# Designing a minibinder against a ubiquinol-cytochrome C chaperone

The target is the ubiquinol-cytochrome C chaperone from Sphingomonadaceae.

Target sequence: MQFLKTLFGFGPDPREELVPLYSAIVRVAREPVWYAGMGVPDTIDGRFDMVAAILSLALVRIEAEGDAGRAPGSYLTEVFIDDMEGQIRQIGIGDVIVGKHLGKMVAAMGGRLAAYRAAIGDPAALEEALLRNLWRGEPGPEAKPALVAERLRGIATQMSVVPFGELLGGRLA

Starting binder sequence: DEEEKSDGSFFMYNLLAALVRKVERAKKKGLKLSEESKKDIVELLKKNPSSYKNDEELREWIEFVKSV

In silico complex, binder last:
């Protein structure tokens, strides 16, 4: 079990190297324009769903690096799961509930990320994926999924030209 | 033969690897998983057989999760 028998031993936590990228993803997901201008719900769920959407773009970009992206992709995803766990504890669900739900949360997230990956190249499909995953099937009258899709595709394009080492350091554009 | 993957498997592999690594970190902290959590994680690992480099990797991850 090579990843369980760590080259990392007792040294620094390799997740720390991906914190800058994750922080940049969160900053983009917290921009007011998603909520005030495009009608993404400004709720705990909506903010989390935006982080997942931006994360999917970063993972597509990391996937393009082939083997060099495998470890960074794994650690970035782990930072995301840690943040998700932390937010659940903050709202009072507790460690026991987190342990019971971890596998289900990962499965639900896997479906969501795969849906965004499949849809990123097709504006209409991306709007549909956003309605299901960002608005959870309940868009309000202010929802503008076409604008969200357009901006997400623009961010994906910007990430595609950022050098990989700079991306890992938190540069998204 | 090293080229195992489908494109969807990259995302799922990253999620599954992150999940197993999180279980490892919990074990290092002395935390235990409920039998329900183990069952859910093992079921998820088994649903994604094309994600792994080979069947041995899948078996090793399942055995590890069950050991926590």
């Amino acid at each position: 079990m090579q990843f369980l028998k760590t080259l990392f031993g007792f040294g620094p936590d390799p997740r720390e190297e991906l914190v800058p990228l994750y922080s940049a993803i969160v900053r983009v997901a917290r921009e007011p324009v998603w909520y005030a201008g495009m009608g993404v719900p400004d709720t705990i769920d909506g903010r989390f769903d935006m982080v997942a959407a931006i994360l999917s773009l970063a993972l597509v970009r990391i996937e393009a690096e082939g083997d060099a992206g495998r470890a960074p992709g794994s650690y970035l995803t782990e930072v995301f799961i840690d943040d998700m766990e932390g937010q659940i504890r903050q709202i009072g669900i507790g460690d026991v509930i987190v342990g019971k739900h971890l596998g289900k949360m990962v499965a639900a997230m896997g479906g969501r990320l795969a849906a965004y990956r499949a849809a990123i190249g097709d504006p209409a499909a991306l709007e549909e994926a956003l309605l299901r995953n960002l608005w959870r099937g309940e868009p309000g009258p202010e929802a503008k999924p076409a604008l969200v899709a357009e901006r997400l595709r623009g961010i994906a394009t910007q990430m595609s030209v950022v050098p990989f080492g700079e991306l890992l350091g938190g540069r998204l554009a | 033969d090293e080229e195992e993957k489908s494109d969807g498997s990259f995302f799922m592999y990253n999620l599954l690897a992150a999940l197993v690594r999180k279980v490892e970190r919990a074990k290092k902290k002395g935390l235990k998983l409920s039998e329900e959590s183990k069952k859910d994680i093992v079921e998820l690992l088994k649903k994604n057989p094309s994600s792994y480099k080979n069947d041995e990797e899948l078996r090793e991850w399942i055995e590890f999760v069950k050991s926590v």

All structures and binding effects described here are computed predictions, not experimental measurements.

## The binder's first two helices

The first step makes two replacements in the binder, R25D in helix 1 and E36Y in helix 2, and scores about level with the starting design. Neither design has a reliable modelled position on the target, so there are no contacts to compare. The starting design remains the current lead.

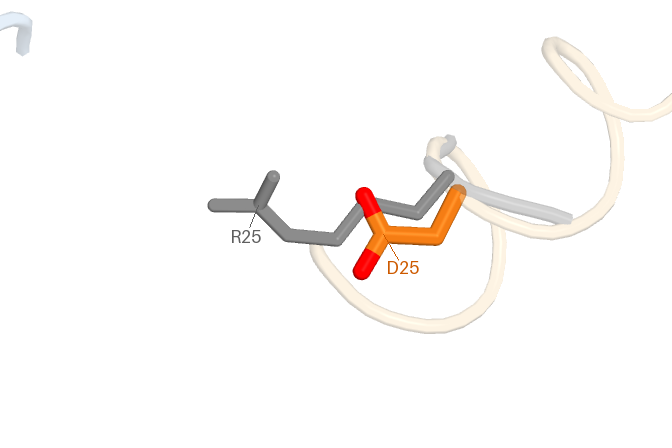
R25D with the old binder overlaid on the new pose, the old side chain gray and the new one orange; target residues, blue in close-ups, are too distant to appear here. In every panel, a dashed line is a polar contact in that particular model; the description keeps to bonds found in a majority of the models.

With F11S in helix 1, predicted binding is far stronger. The binder now takes up a defined pose, in which S11 only grazes the target's L113. So light a contact suggests that the gain comes from removing a bulky ring that kept the helix from seating. This design becomes the current lead.

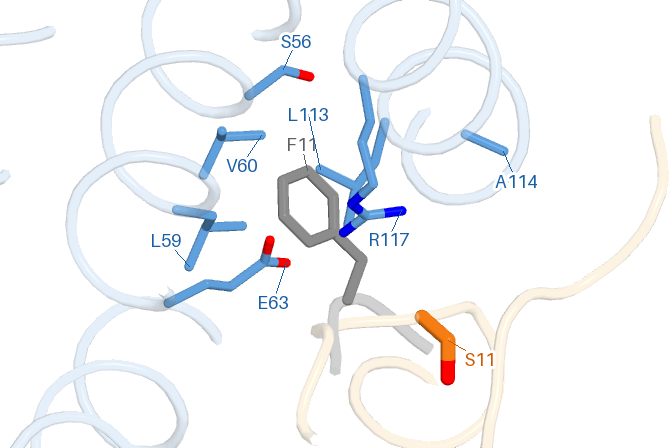
F11S among target residues including L59, E63, L113 and R117.

L16K, further along helix 1, leaves computed binding essentially unchanged. The leucine only brushes the target's V106, and the lysine finds no lasting partner, although the pose shifts. Position 16 probably lies at the rim, where a charge can reach water. The replacement is not kept.

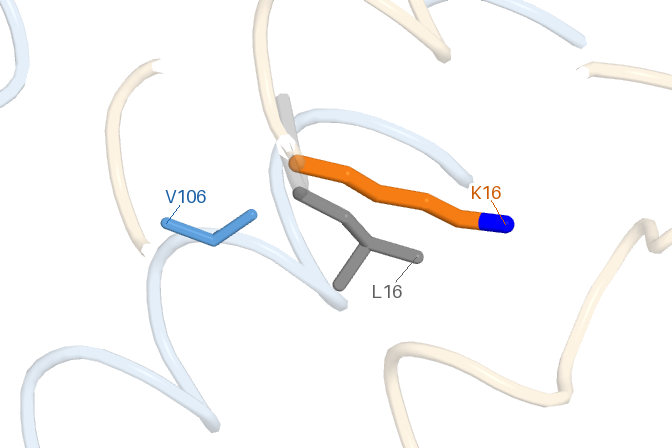
L16K beside the target's V106.

## The middle of helix 1

The next step combines L15I and R25H in helix 1 with L44K in helix 2, and scores far below the current lead. Beforehand, binder L15 rests against target T77, F80 and M109, and binder L44 against target G103 and V106. Binder R25 forms salt bridges with target E78 and D82, despite lying against the target's like-charged R15. Afterwards, the binder cannot be placed reliably. Reshaping one hydrophobic side chain, charging another and removing the arginine could each contribute, but their effects cannot be separated.

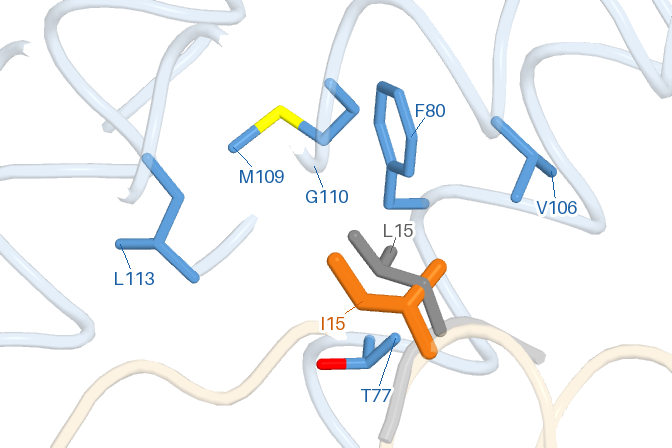
L15I overlaid on the earlier pose, near target T77, F80, V106 and M109.

Computed binding also drops sharply with M12F in helix 1. Methionine lies across the target's A107 and G110, whereas phenylalanine keeps only G110. The pose shifts, and despite some new contacts, the salt bridge from binder R25 to target D82 is lost. A flexible chain likely follows this surface of small residues better than a rigid ring can.

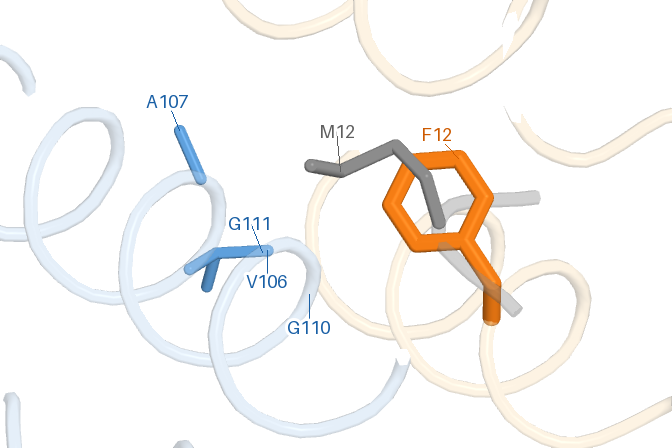
M12F facing target V106, A107, G110 and G111.

Pairing L15K in helix 1 with D40S in helix 2 makes predicted binding far weaker. No dependable pose remains, where previously L15 met the target's T77, F80 and M109, and D40 hydrogen-bonded to the backbone of target K100. Burying a lysine in a largely hydrophobic patch is a plausible cost, though D40S may share the responsibility.

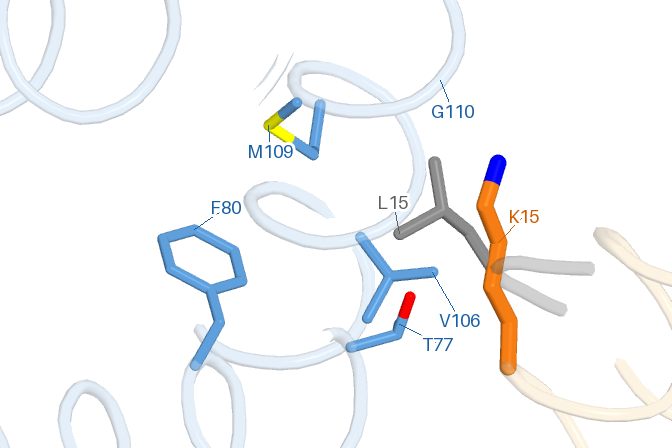
L15K with target T77, F80, V106, M109 and G110.

A18G, in helix 1, scores below the current lead. The alanine's methyl group sits against target T77 and E78, while glycine, in a shifted pose, only skims target E78 and I81. Glycine both removes packing surface and makes a helix less stable, and either effect could account for the decline.

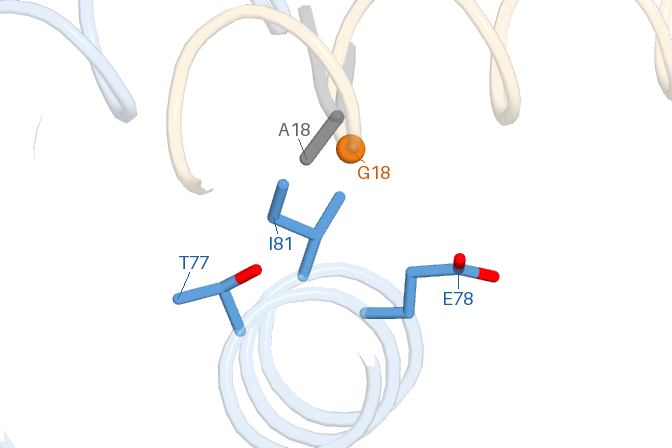
A18G opposite target T77, E78 and I81.

At the same position, A18K sends computed binding far down. The alanine's fit against target T77 and E78 gives way to an uncertain placement of the whole binder. Lysine might in principle pair with E78, but there seems to be too little room. Together, the two replacements suggest a space suited to a small side chain, and A18 stays.

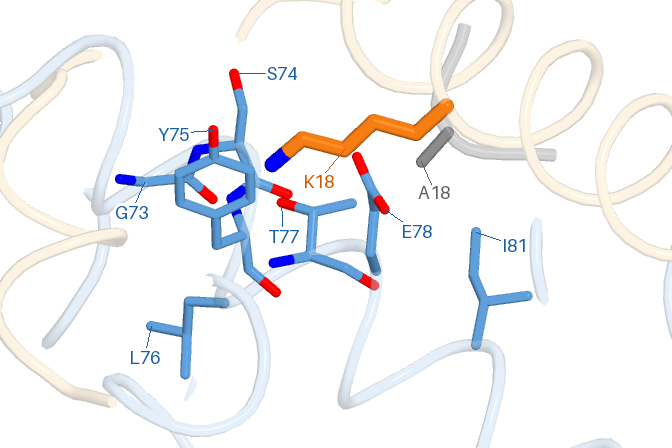
A18K overlaid on the earlier pose, near target S74, T77, E78 and I81.

## The tip of helix 1 and the face of helix 2

Predicted binding is weaker with F10S, at the start of helix 1. F10 lies against target L59, I62, E63 and G73, and its backbone hydrogen-bonds to target E63 and R117. Serine retains only a glancing contact with E63. Neighbouring binder S11 gains a hydrogen bond to that glutamate, apparently too little to repay the lost packing.

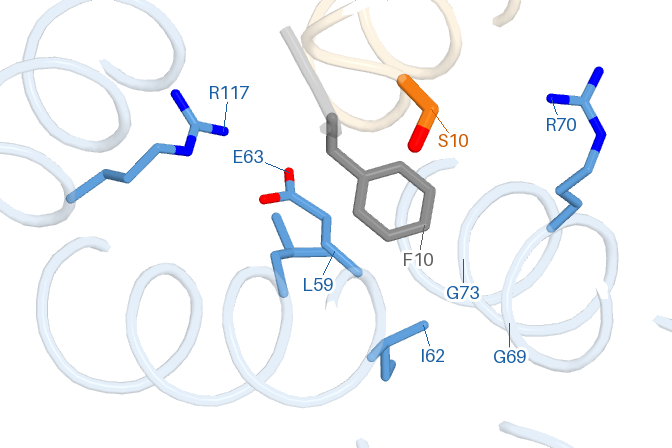
F10S among target residues including L59, I62, E63 and G73.

D40N, in helix 2, scores far below the current lead. Aspartate leans on target K100 and hydrogen-bonds to its backbone, while the similarly sized but neutral asparagine hardly reaches it. Binder L33 and S37 also lose contacts with target I97, although binder E36 gains a salt bridge to K100. Asparagine seems to give up a polar anchor without supplying packing in its place.

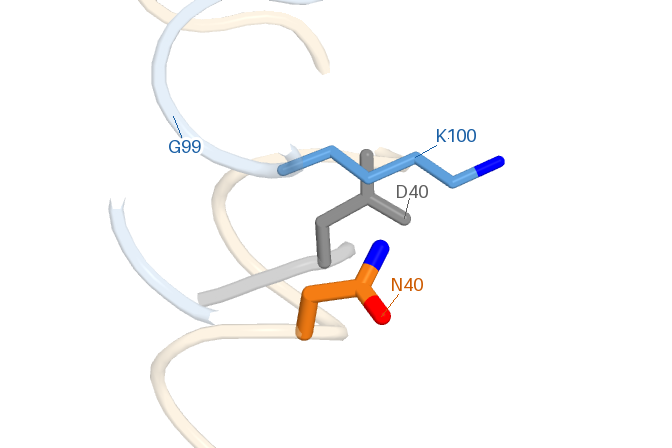
D40N next to target G99 and K100.

Back on helix 1, F10L lowers computed binding. Leucine meets target R70 in a shifted pose, leaving the ring's former site around target L59, I62, E63 and G73. Binder M12 also loses its contact with target A107. Hydrophobic character alone appears insufficient to reproduce what phenylalanine does here, and the current lead still carries only F11S.

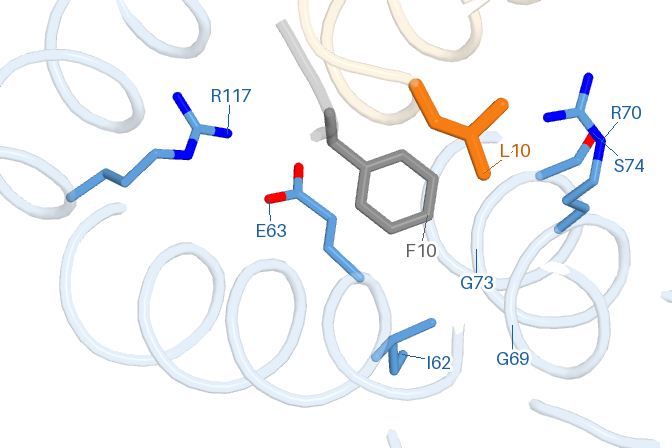
F10L with target residues including I62, E63, R70 and G73.

The following step joins D40L in helix 2 to R59K in helix 3, and predicted binding is stronger. Position 40 exchanges its hydrogen bond to target K100 for packing against target G103 and K104. Glycine leaves the helix surface exposed and lysine has a long hydrocarbon stem, so both can accommodate a leucine. The pose also shifts, bringing binder S11 against target L59 and into a hydrogen bond with target E63.

Binder position 59 has no lasting target contact before or after, which makes D40L the likelier cause, though it is not tested alone. Both replacements enter the current lead.

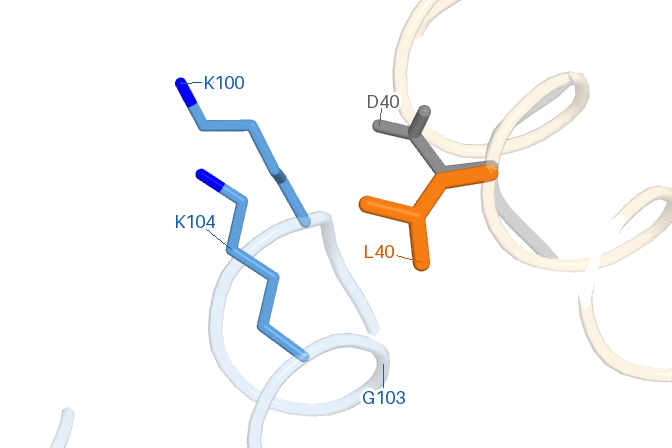
D40L with the old binder overlaid on the new pose, beside target K100, G103 and K104.

## The loops and their neighbouring helices

G8H and L33F, in the loops on either side of helix 1, leave computed binding about where it was. Glycine at position 8 grazes target E63 and R117, and histidine grazes only R117. Position 33 goes from brushing target V96 to resting against target V98 and G99, while binder S34 and S37 gain hydrogen bonds to V96's backbone. The contacts do not explain why these additions bring no benefit, and neither replacement is kept.

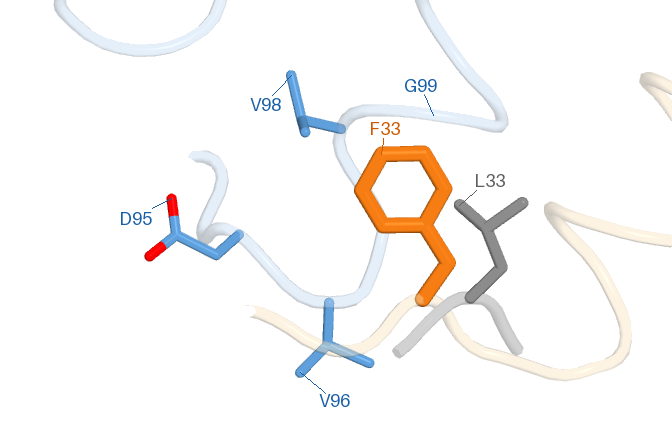
L33F near target D95, V96, V98 and G99.

A step with S6Y in the opening loop and L19W and R25W in helix 1 scores far below the current lead. Beforehand, S6 has no stable partner, R25 sits near the target's positively charged R15, and L19 nestles against target L102, G103 and V106. The variant has no well-defined pose. Crowding by tryptophan at position 19 is a reasonable suspect, but the other replacements cannot be excluded.

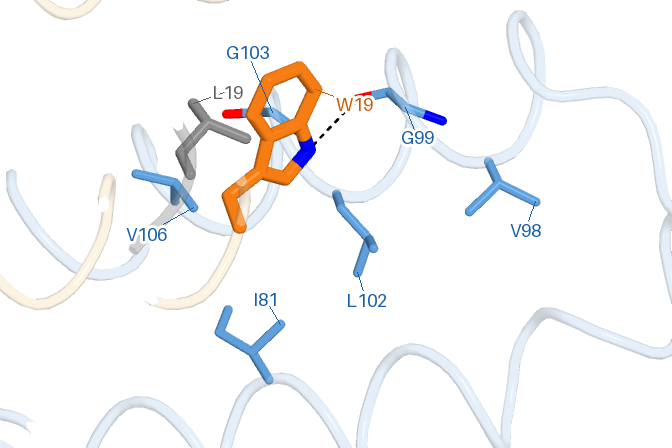
L19W among target residues including I81, L102, G103 and V106.

With F10P, A17E and A26M, all in helix 1, computed binding goes up. F10, which by now contacts target I62, E63, G69 and R70, becomes a proline resting on E63 alone. Neither alanine has a steady partner, whereas E17 lightly touches target S74, and M26 target D95 and G99. Elsewhere, the backbones of binder S11 and N14 gain hydrogen bonds to target E63 and T77 respectively, and binder A18 settles against T77.

Proline often suits a helix's first turn and may help this one seat in a way serine and leucine do not. Those were tried alone and in an earlier lead, however, so proline cannot be given the credit. All three replacements pass into the current lead.

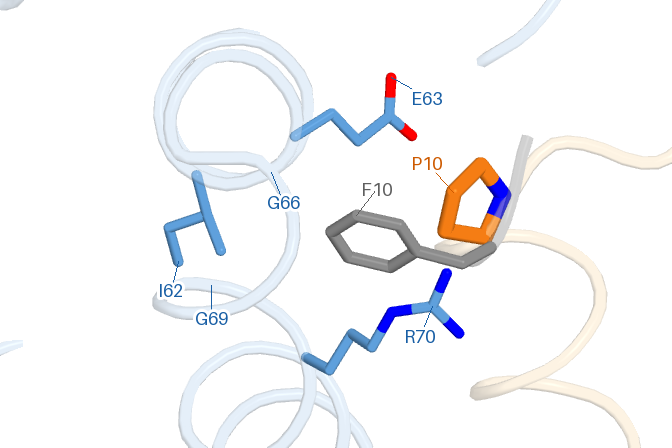
F10P beside target I62, E63, G66, G69 and R70.

Combining S9Y in the opening loop, L19F in helix 1 and S37W in helix 2 makes predicted binding far weaker. In the current lead, S9 hydrogen-bonds to target R117 and L19 contacts target L102 and V106. S37 fits against target G99 and K100, hydrogen-bonding to the latter's backbone. With three aromatic rings in these places, no reliable pose emerges, probably because at least one site cannot take the bulk.

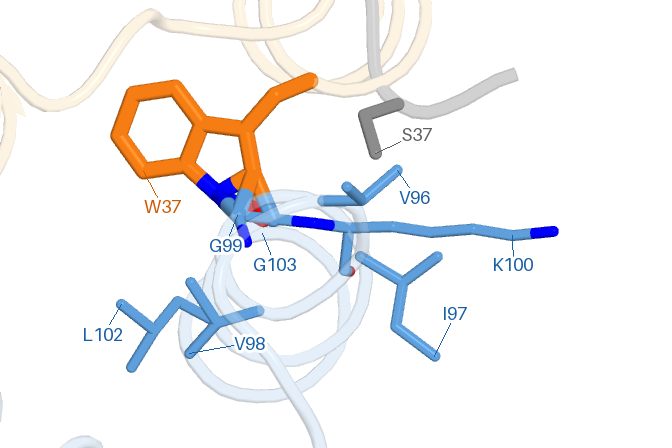
S37W alongside target residues including V96, G99, K100 and G103.

S37K, alone in helix 2, scores far below the current lead. The serine's close approach to target G99 and K100 is replaced by an unresolved pose. A short hydroxyl-bearing side chain can bond to the target's backbone at close quarters, whereas lysine likely crowds the site and may be repelled by K100. S37 stays.

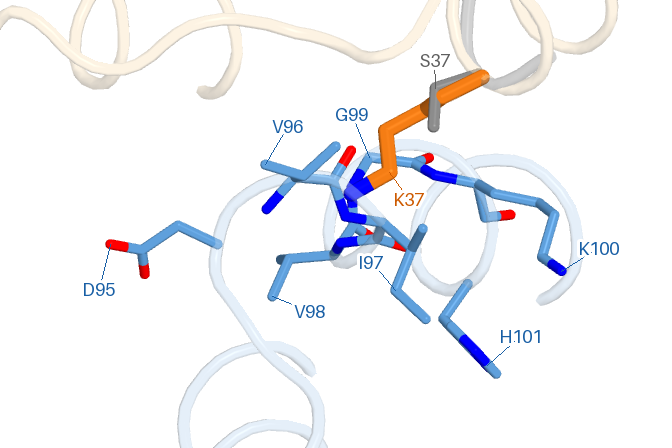
S37K overlaid on the earlier pose, with target residues D95 through H101.

## What the target wants from a binder

The best design carries F10P, F11S, A17E, A26M, D40L and R59K. It scores far above the starting design, and its interface is predicted with confidence.

Final binder sequence: DEEEKSDGSPSMYNLLEALVRKVERMKKKGLKLSEESKKLIVELLKKNPSSYKNDEELKEWIEFVKSV

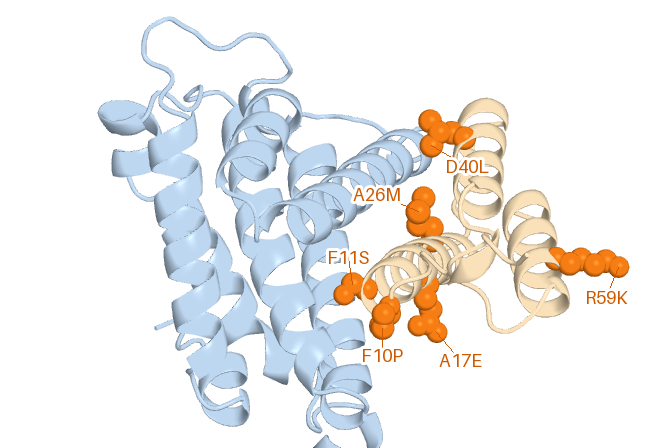
The whole final complex, with the target pale blue, the binder pale orange and side chains that differ from the start as orange spheres.

The predictions favor a first helix that can lie close to the target. That means a small polar residue at position 11 beside target L59 and E63, flexible methionine at 12 over target G110, and alanine at 18 against target T77 and E78. Leucines supply the hydrophobic centre, with binder L15 on target F80 and M109, and binder L19 on target L102 and V106. Proline suits position 10, at least alongside E17 and M26.

Polar contacts surround this centre in the final model, although their individual value is untested. Binder S9 bonds to target R117, and the backbone of binder N14 to target T77. Binder R21, K22 and R25 offer positive charge to the target's acidic stretch of E78, D82 and E85.

On helix 2, the predictions favor serine at 37 against the backbone of target K100, leucine at 40 over target G103 and K104, and leucine at 44 against target V106 and A107.

They disfavor phenylalanine at binder positions 11 and 12, glycine at 18, lysine at 18 or 37, asparagine at 40, and serine or leucine at 10. Aromatic rings at 19 and lysine at 15 or 44 also look risky, though that evidence comes only from combined replacements.